# Fitting a nanobody to a nuclear transport factor 2 family protein

The surface this nanobody covers combines a largely nonpolar helical patch, strands rich in aromatic and branched side chains, and loops bearing a few charges. It belongs to a nuclear transport factor 2 family protein from a Dehalococcoidia bacterium.

Target sequence: MATETASPTTLDTLIEERDITRVLMLYARAIDRIDPELLKSCFHPDAVLRYGDDTTPEAFAANAPNGLGAYRFTQHRVGNVIIDIEGDFAWCESYCLARHRIPSGEGKVDVDFLWGGRYVDRFERRNGEWRILRRTVVHDYTRYDPVTETWPGAPAFTQGQHSTDDIVYQR

Starting nanobody: QLQLVESGGGLVQAGGSMRLSCAASRNIFLPIMGWHRQAPGKQRELVAKILYRKADYADSVKGRFTISRDNTKNTVYLQMNSLKVEDTAVYYCAAILSMSFKEYWGQGTQVTVSS

Backbone model:
Amino acid sequence: MATETASPTTLDTLIEERDITRVLMLYARAIDRIDPELLKSCFHPDAVLRYGDDTTPEAFAANAPNGLGAYRFTQHRVGNVIIDIEGDFAWCESYCLARHRIPSGEGKVDVDFLWGGRYVDRFERRNGEWRILRRTVVHDYTRYDPVTETWPGAPAFTQGQHSTDDIVYQR
Amino acid sequence: QLQLVESGGGLVQAGGSMRLSCAASRNIFLPIMGWHRQAPGKQRELVAKILYRKADYADSVKGRFTISRDNTKNTVYLQMNSLKVEDTAVYYCAAILSMSFKEYWGQGTQVTVSS
């Protein structure tokens, strides 16, 4: 009953689902690299973001560096995506597992803050571009995990950057 | 609308102790909470902040002030010991909301340290 208004699967709807999915992936990059312009681009300017309290894309992007900068890094894994396209609108559910490394200070092990939840999104296509128009963040669980042991060989690898200095921006 | 409600300010003699409390009006996740202060004619300055168990302090209060929190109540405390006249200020509670990173401020509470 609730999904009977969704468009049938066609080649065009698959292309549009791919474009919507890319917006979700760019959101995760923008958060984890602290890229406010990329973050803002995932939303229409008039979008409403329900992240506990309601906020706007402009305010969210402006506040993100200060909030995210408190962590050594974050890693957002977005998946399990379901998209129902209805003309120029789409209804989307995705899951997110987000890891935040909390620095613990001298003589203490770091702690990972884990958040598990979902994004319940309404997308709108405007001028051929899909962006999020409304997002509700749905909380499922949190957990704190002490980082008691790390691999001593890890520093030899290219290090991820919690900034736009990351190698992903080097083409 | 989230509000931060402060309590515990007042008048105290130099060398004395005082405890400030600040509670969030809603049970939502506030990963960063802290205290700022503003003395007459001065800029507002960070006093202490806490992320989970990691506390950071201004140099002027290290060893005298202790920030702590009760995550089950979204409440942050500032224990102020060995108070000095220069600690006289309005103390503001601040918090950053998880997810949206929106910053919230309390109304402020006056702390006056008399010589």

All structures and binding changes come from a structure prediction model's assessment of each variant's interface, not from experiments. Numbering is sequential along each chain, with no antibody scheme. Changes are always in the binder, whose binding loops are CDR1, CDR2 and CDR3. Each variant is built on and compared with the incumbent, the best design so far.

## L30G + M99F

Leu30 in CDR1 has no steady partner, while Met99 in CDR3 rests against target Tyr51 and Trp115. Predicted binding is stronger, and this variant becomes the incumbent.

Phe99 keeps both partners and adds target Phe113, which binder Phe29 releases. Gly30 grazes target Tyr144, and binder Lys102 gains a hydrogen bond to the backbone of target Asp54. A ring plausibly suits this aromatic cluster, but either change could be responsible.

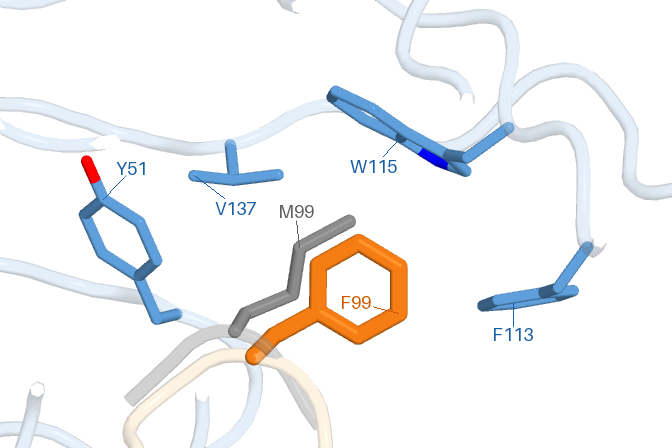
M99F beside target Tyr51, Phe113 and Trp115, with the old side chain gray, the new one orange and target residues blue. Throughout, dashed lines are the polar contacts of just the one model drawn; the text goes by what most predictions agree on, which may be fewer bonds.

## K54F + F99L

Lys54 in CDR2 lies along target loop residues Pro103 and Ser104, and Phe99 sits in the aromatic cluster. The pair is predicted to be harmful and is dropped.

Phe54 reaches target Ile102, Ser104, Lys108 and Val111, while Leu99 keeps only Trp115. Binder Phe101 gains contact with target Ile31 and a backbone hydrogen bond to Asn63. The lost aromatic packing may outweigh these gains in this background.

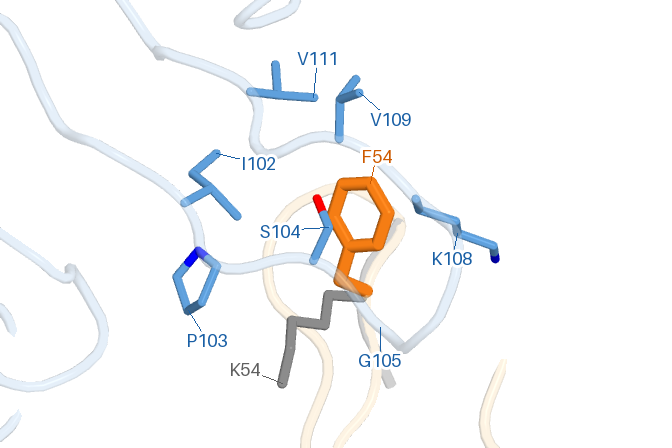
K54F near target Ile102, Ser104, Lys108 and Val111.

## P31D + R53E + K54F + F99L

The same pair returns with changes to Pro31 in CDR1 and Arg53 in CDR2, neither of which steadily touches the target. Together they strengthen predicted binding, and all four carry forward.

Phe54 and Leu99 sit much as in the previous variant, Phe101 makes the same gains, and binder Ile96 meets target Asn66. Only Asp31 and Glu53 distinguish the two variants, so one or both make the difference. Neither finds a steady partner, which suggests an indirect effect on loop shape or charge.

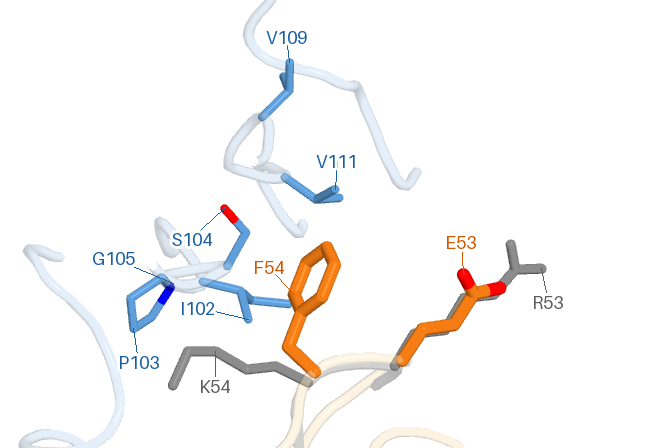
K54F and R53E near target Ile102, Ser104 and Val111.

## F54H + L99F

Phe54 contacts target Ile102, Ser104 and Val111, and Leu99 contacts Trp115. These changes are predicted to be harmless but bring no clear gain, so the incumbent stays.

His54 hydrogen-bonds to the backbone of target Pro103 and Ser104, and Phe99 recovers Tyr51 and Phe113. Binder Glu53 forms a salt bridge with target Lys108. These gains may offset the nonpolar packing lost at position 54.

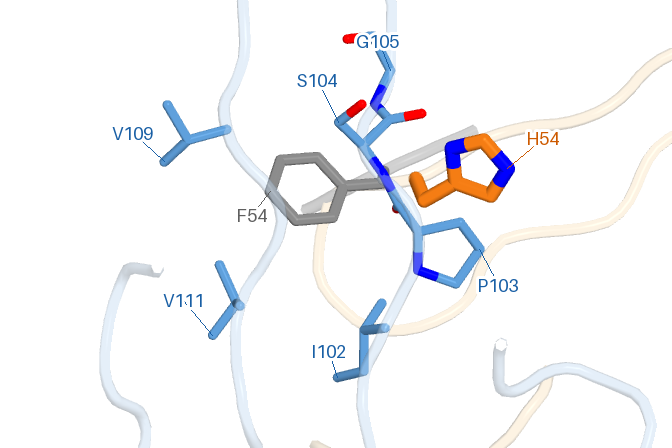
F54H beside target Ile102, Pro103, Ser104 and Val111.

## I96T + S98D

In CDR3, Ile96 leans on target Asn66 and Ser98 brushes Tyr71. Predicted binding is far weaker, and the variant is discarded.

Thr96 hydrogen-bonds to target Asn66, Asp98 skims Tyr71 and Phe113, and binder Arg26 loses its salt bridge to target Asp53. Stripping water from a carboxylate beside aromatic rings could be costly, although the two changes are not tested separately.

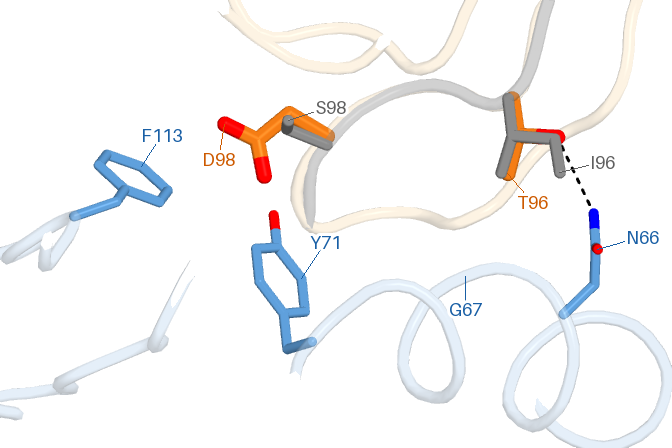
I96T and S98D with target Asn66, Tyr71 and Phe113.

## I28T + S98A

Ile28 in CDR1 lacks a steady contact, and Ser98 lies at the edge of target Tyr71. This combination is predicted to be helpful and becomes the incumbent.

Thr28 also has no partner, and Ala98 only grazes target Phe113, so contacts explain little. A small nonpolar side chain may suit these aromatic surroundings. Binder Arg26 again loses its salt bridge, making that loss an unlikely sole cause of the preceding result.

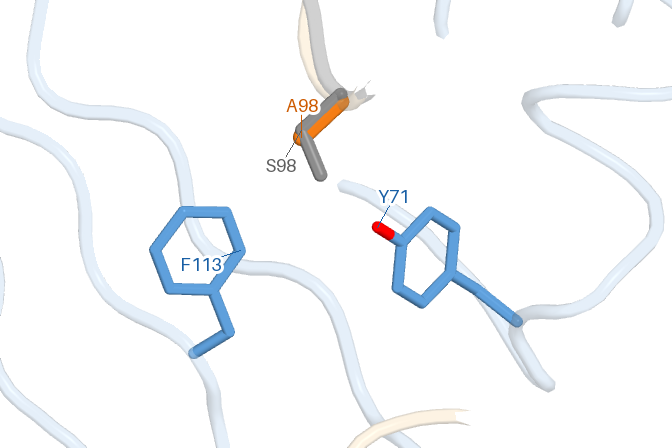
S98A near target Tyr71 and Phe113.

## I32P + F54M

Ile32 in CDR1 touches target Ala70, while Phe54 now spans Ile102, Ser104, Lys108 and Val111. The incumbent stays, since predicted binding is weaker.

Pro32 makes no steady contact, Met54 misses target Lys108, and binder Ile96 leaves target Asn66. Proline may distort the loop, and flexible methionine may pack less firmly than a ring.

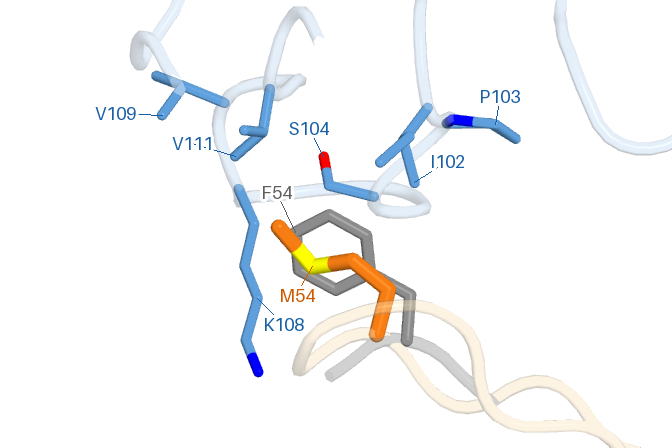
F54M with target Ile102, Ser104, Lys108 and Val111.

## F29L + L99P

Phe29 in CDR1 lies against target Tyr144, and Leu99 against Trp115. Replacing both is predicted to be very harmful, and neither change is kept.

Leu29 scarcely reaches target Tyr144, and Pro99 trades Trp115 for Tyr51. Binder Phe54 also loses target Ile102 and Lys108. Proline's constrained backbone may reshape CDR3 while the smaller residue loosens CDR1.

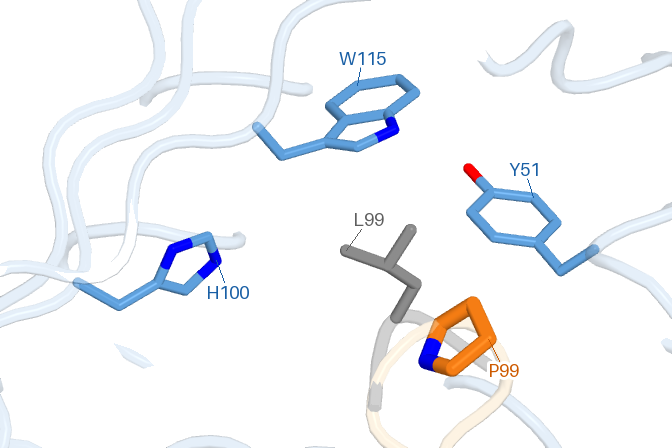
L99P among target Tyr51, His100 and Trp115.

## I32H + Y52I

Ile32 meets target Ala70, and Tyr52 in CDR2 covers the strand residues Ile102, Val111 and Tyr144. Predicted binding weakens, leaving the incumbent in place.

His32 hydrogen-bonds to target Tyr71 and the Gly67 backbone, but Ile52 misses Val111, and binder Phe54 loses target Ile102 and Lys108. The new polar bonds apparently cannot repay the lost packing.

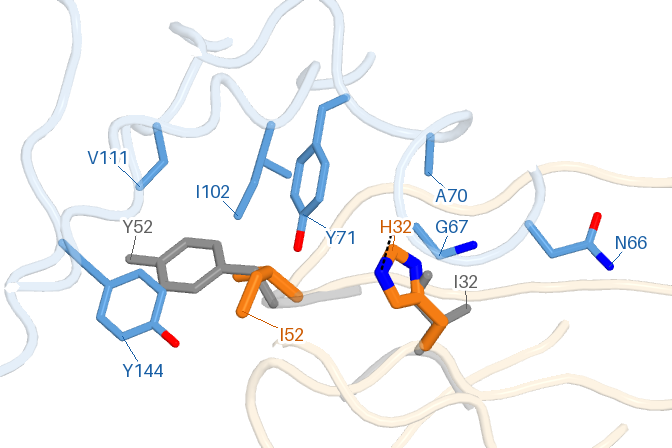
I32H and Y52I with target Gly67, Ala70, Tyr71, Ile102, Val111 and Tyr144.

## G30V + Y52P + F54M + F101N

Gly30 grazes target Tyr144, while binder Tyr52 and Phe54 share target Ile102 and Val111. Phe101 in CDR3 nestles among target helix residues Ile31, Phe60, Asn63, Ala64, Gly67 and Leu68. With much weaker predicted binding, this variant is set aside.

Asn101 loses target Ile31, Phe60 and Leu68, along with the backbone bond to Asn63. Pro52 and Met54 both leave target Ile102 and Val111, though Val30 gains Phe113. A small amide probably suits the nonpolar helical patch poorly, but the CDR2 losses may matter too.

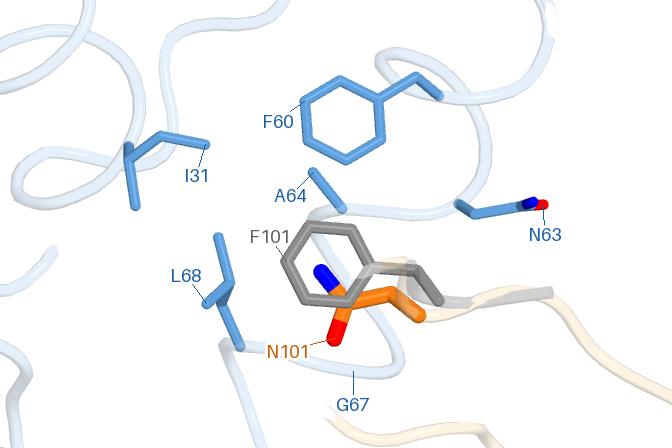
F101N among target Ile31, Phe60, Asn63 and Leu68.

## L51Y + F54L

Leu51 in CDR2 contacts target Tyr71 and Ile102, and Phe54 spans Ile102, Ser104, Lys108 and Val111. The exchange is predicted to be harmful and is not retained.

Both new residues keep those partners, and binder Tyr51 adds a hydrogen bond to target Tyr71. Elsewhere, binder Tyr52, Ile96 and Phe101 lose target Ile102, Asn66 and Ile31, respectively. Extra bulk at position 51 may shift the whole binder.

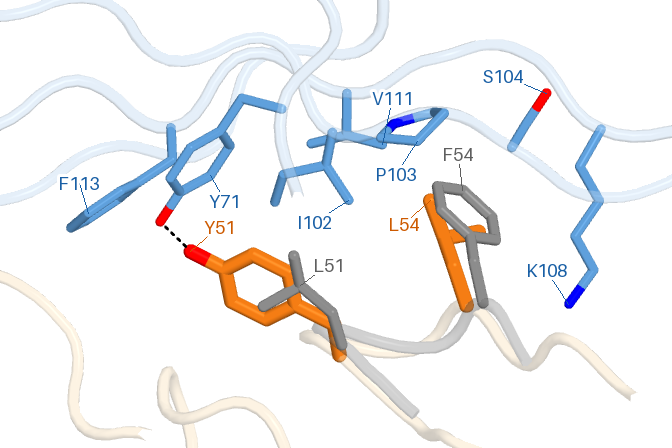
F54L and L51Y with target Tyr71, Ile102, Ser104 and Val111.

## L51W + L99V + F101V + Y104R

Leu51 touches target Tyr71 and Ile102, Leu99 meets Trp115, and Phe101 fills the helical patch. Tyr104 in CDR3 hydrogen-bonds to target Asp53. Predicted binding is far weaker, so the incumbent holds.

Trp51 adds target Ala70 and Pro103, and Arg104 forms a salt bridge with Asp53. However, Val99 loses target Trp115, and Val101 loses Ile31, Ala64 and Leu68. Valine seems too short for these sites, though no single change can be blamed.

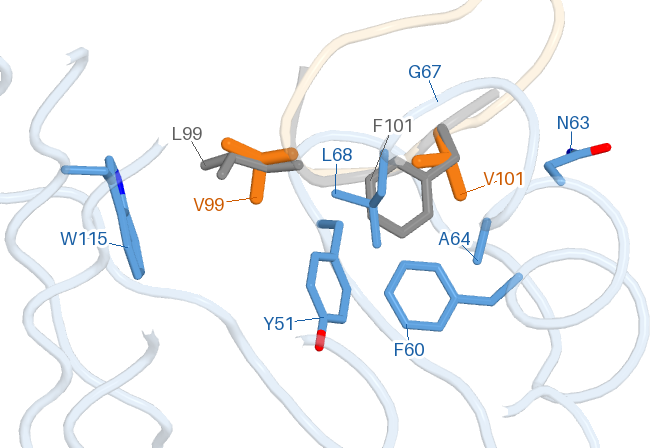
F101V and L99V with target Tyr51, Phe60, Leu68 and Trp115.

## F54H + I96L + L97G + L99M

Phe54 covers the target patch around Ile102 and Val111. In CDR3, Ile96 meets target Asn66, Leu97 has no steady partner, and Leu99 meets target Trp115. The set is predicted to be harmful and is dropped.

Leu96 and Met99 preserve their contacts, but His54 touches only target Pro103. Binder Phe101 loses target Ile31, and binder Glu103 loses a hydrogen bond to target Asn66. Reduced packing and a looser CDR3 could both contribute.

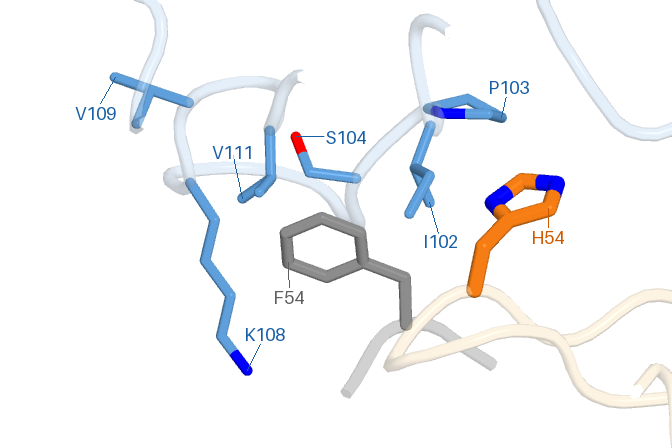
F54H near target Ile102, Pro103, Lys108 and Val111.

## F29Y + S100W

Phe29 rests on target Tyr144, and Ser100 in CDR3 on target Tyr51. Predicted binding becomes much weaker, and neither change survives.

Tyr29 has no steady contact, while Trp100 extends over target Tyr51 and Gly52. Binder Tyr52 loses target Val111, and binder Phe54 loses Lys108. The large indole may push the binder out of position, or the added hydroxyl may dislodge CDR1.

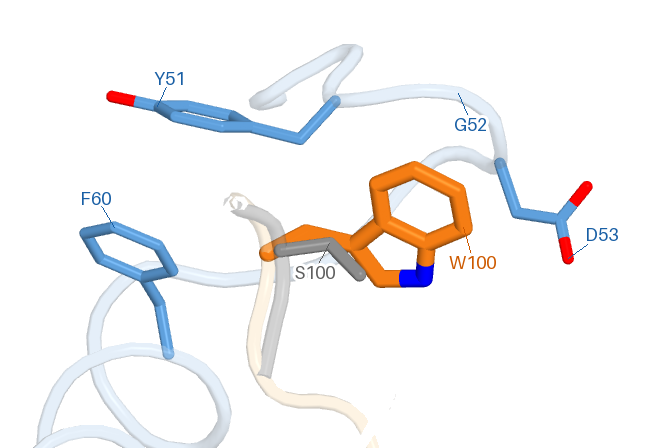
S100W beside target Tyr51, Gly52, Asp53 and Phe60.

## G30L + F54H

Gly30 lightly touches target Tyr144, and Phe54 lies across Ile102, Ser104, Lys108 and Val111. The result is weaker predicted binding, so the incumbent remains.

Leu30 packs more fully against target Tyr144, but His54 again touches only Pro103. Histidine holds level only when paired with L99F, in an earlier background, which suggests that it needs compensation elsewhere.

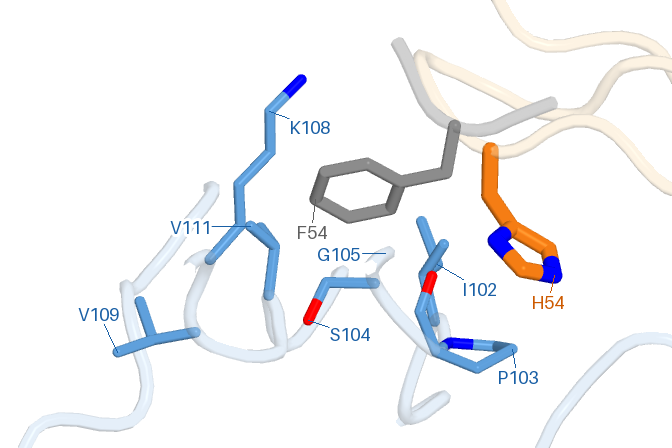
F54H with target Ile102, Pro103, Ser104 and Val111.

## F54K + L99M

These changes restore the starting residues where Phe54 covers the target's Ile102 patch and Leu99 meets Trp115. The reversal is predicted to be harmful and is not kept.

Lys54 returns to target Pro103 and Ser104, Met99 keeps Trp115, and binder Phe101 loses target Ile31. Lysine probably covers the nonpolar strand residues less well than phenylalanine.

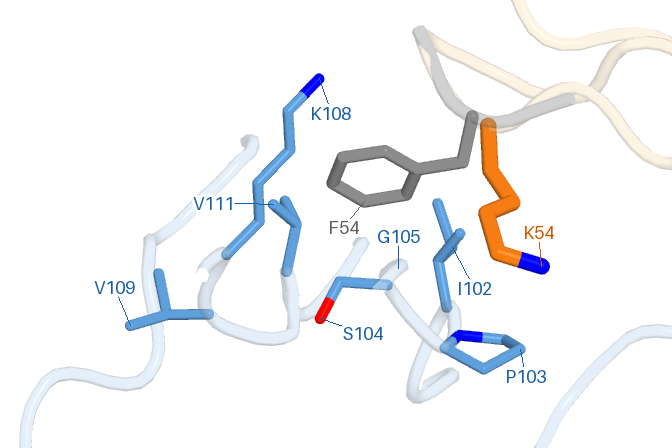
F54K beside target Ile102, Pro103, Ser104 and Val111.

## The resulting design and what the target wants

The best design is the incumbent established by I28T + S98A. Relative to the start it carries I28T + L30G + P31D + R53E + K54F + S98A + M99L. Its predicted binding is far stronger, and its interface is modelled with confidence.

Final sequence: QLQLVESGGGLVQAGGSMRLSCAASRNTFGDIMGWHRQAPGKQRELVAKILYEFADYADSVKGRFTISRDNTKNTVYLQMNSLKVEDTAVYYCAAILALSFKEYWGQGTQVTVSS

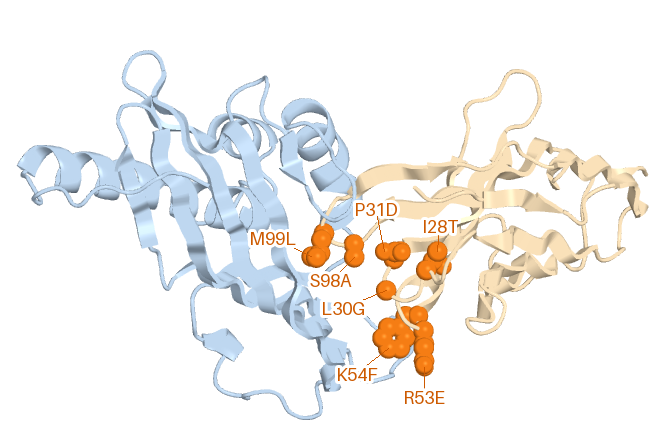
The final complex, with the target pale blue, the binder pale orange and side chains that differ from the start as orange spheres.

The predictions favor a mainly nonpolar interface, although changes come in groups, so individual preferences remain inferences. In CDR3, they favor Phe101 in the target's helical patch, leucine or phenylalanine at 99 against target Trp115, and small uncharged residues at 98 and 100. In CDR2, they favor Leu51 and the aromatic Tyr52 and Phe54 around target Ile102. In CDR1, Phe29 covers target Tyr144 and Ile32 covers target Ala70.

Hydrogen bonds from binder Gln1, Lys102, Glu103 and Tyr104 to target Asp53, Asp54 and Asn66 complete the interface, and the acidic pair at binder positions 31 and 53 appears to help indirectly. The predictions argue against proline at binder positions 32, 52 or 99, smaller residues at 101, extra bulk at 51 or 100, aspartate at 98, and giving up nonpolar packing just to gain a polar bond.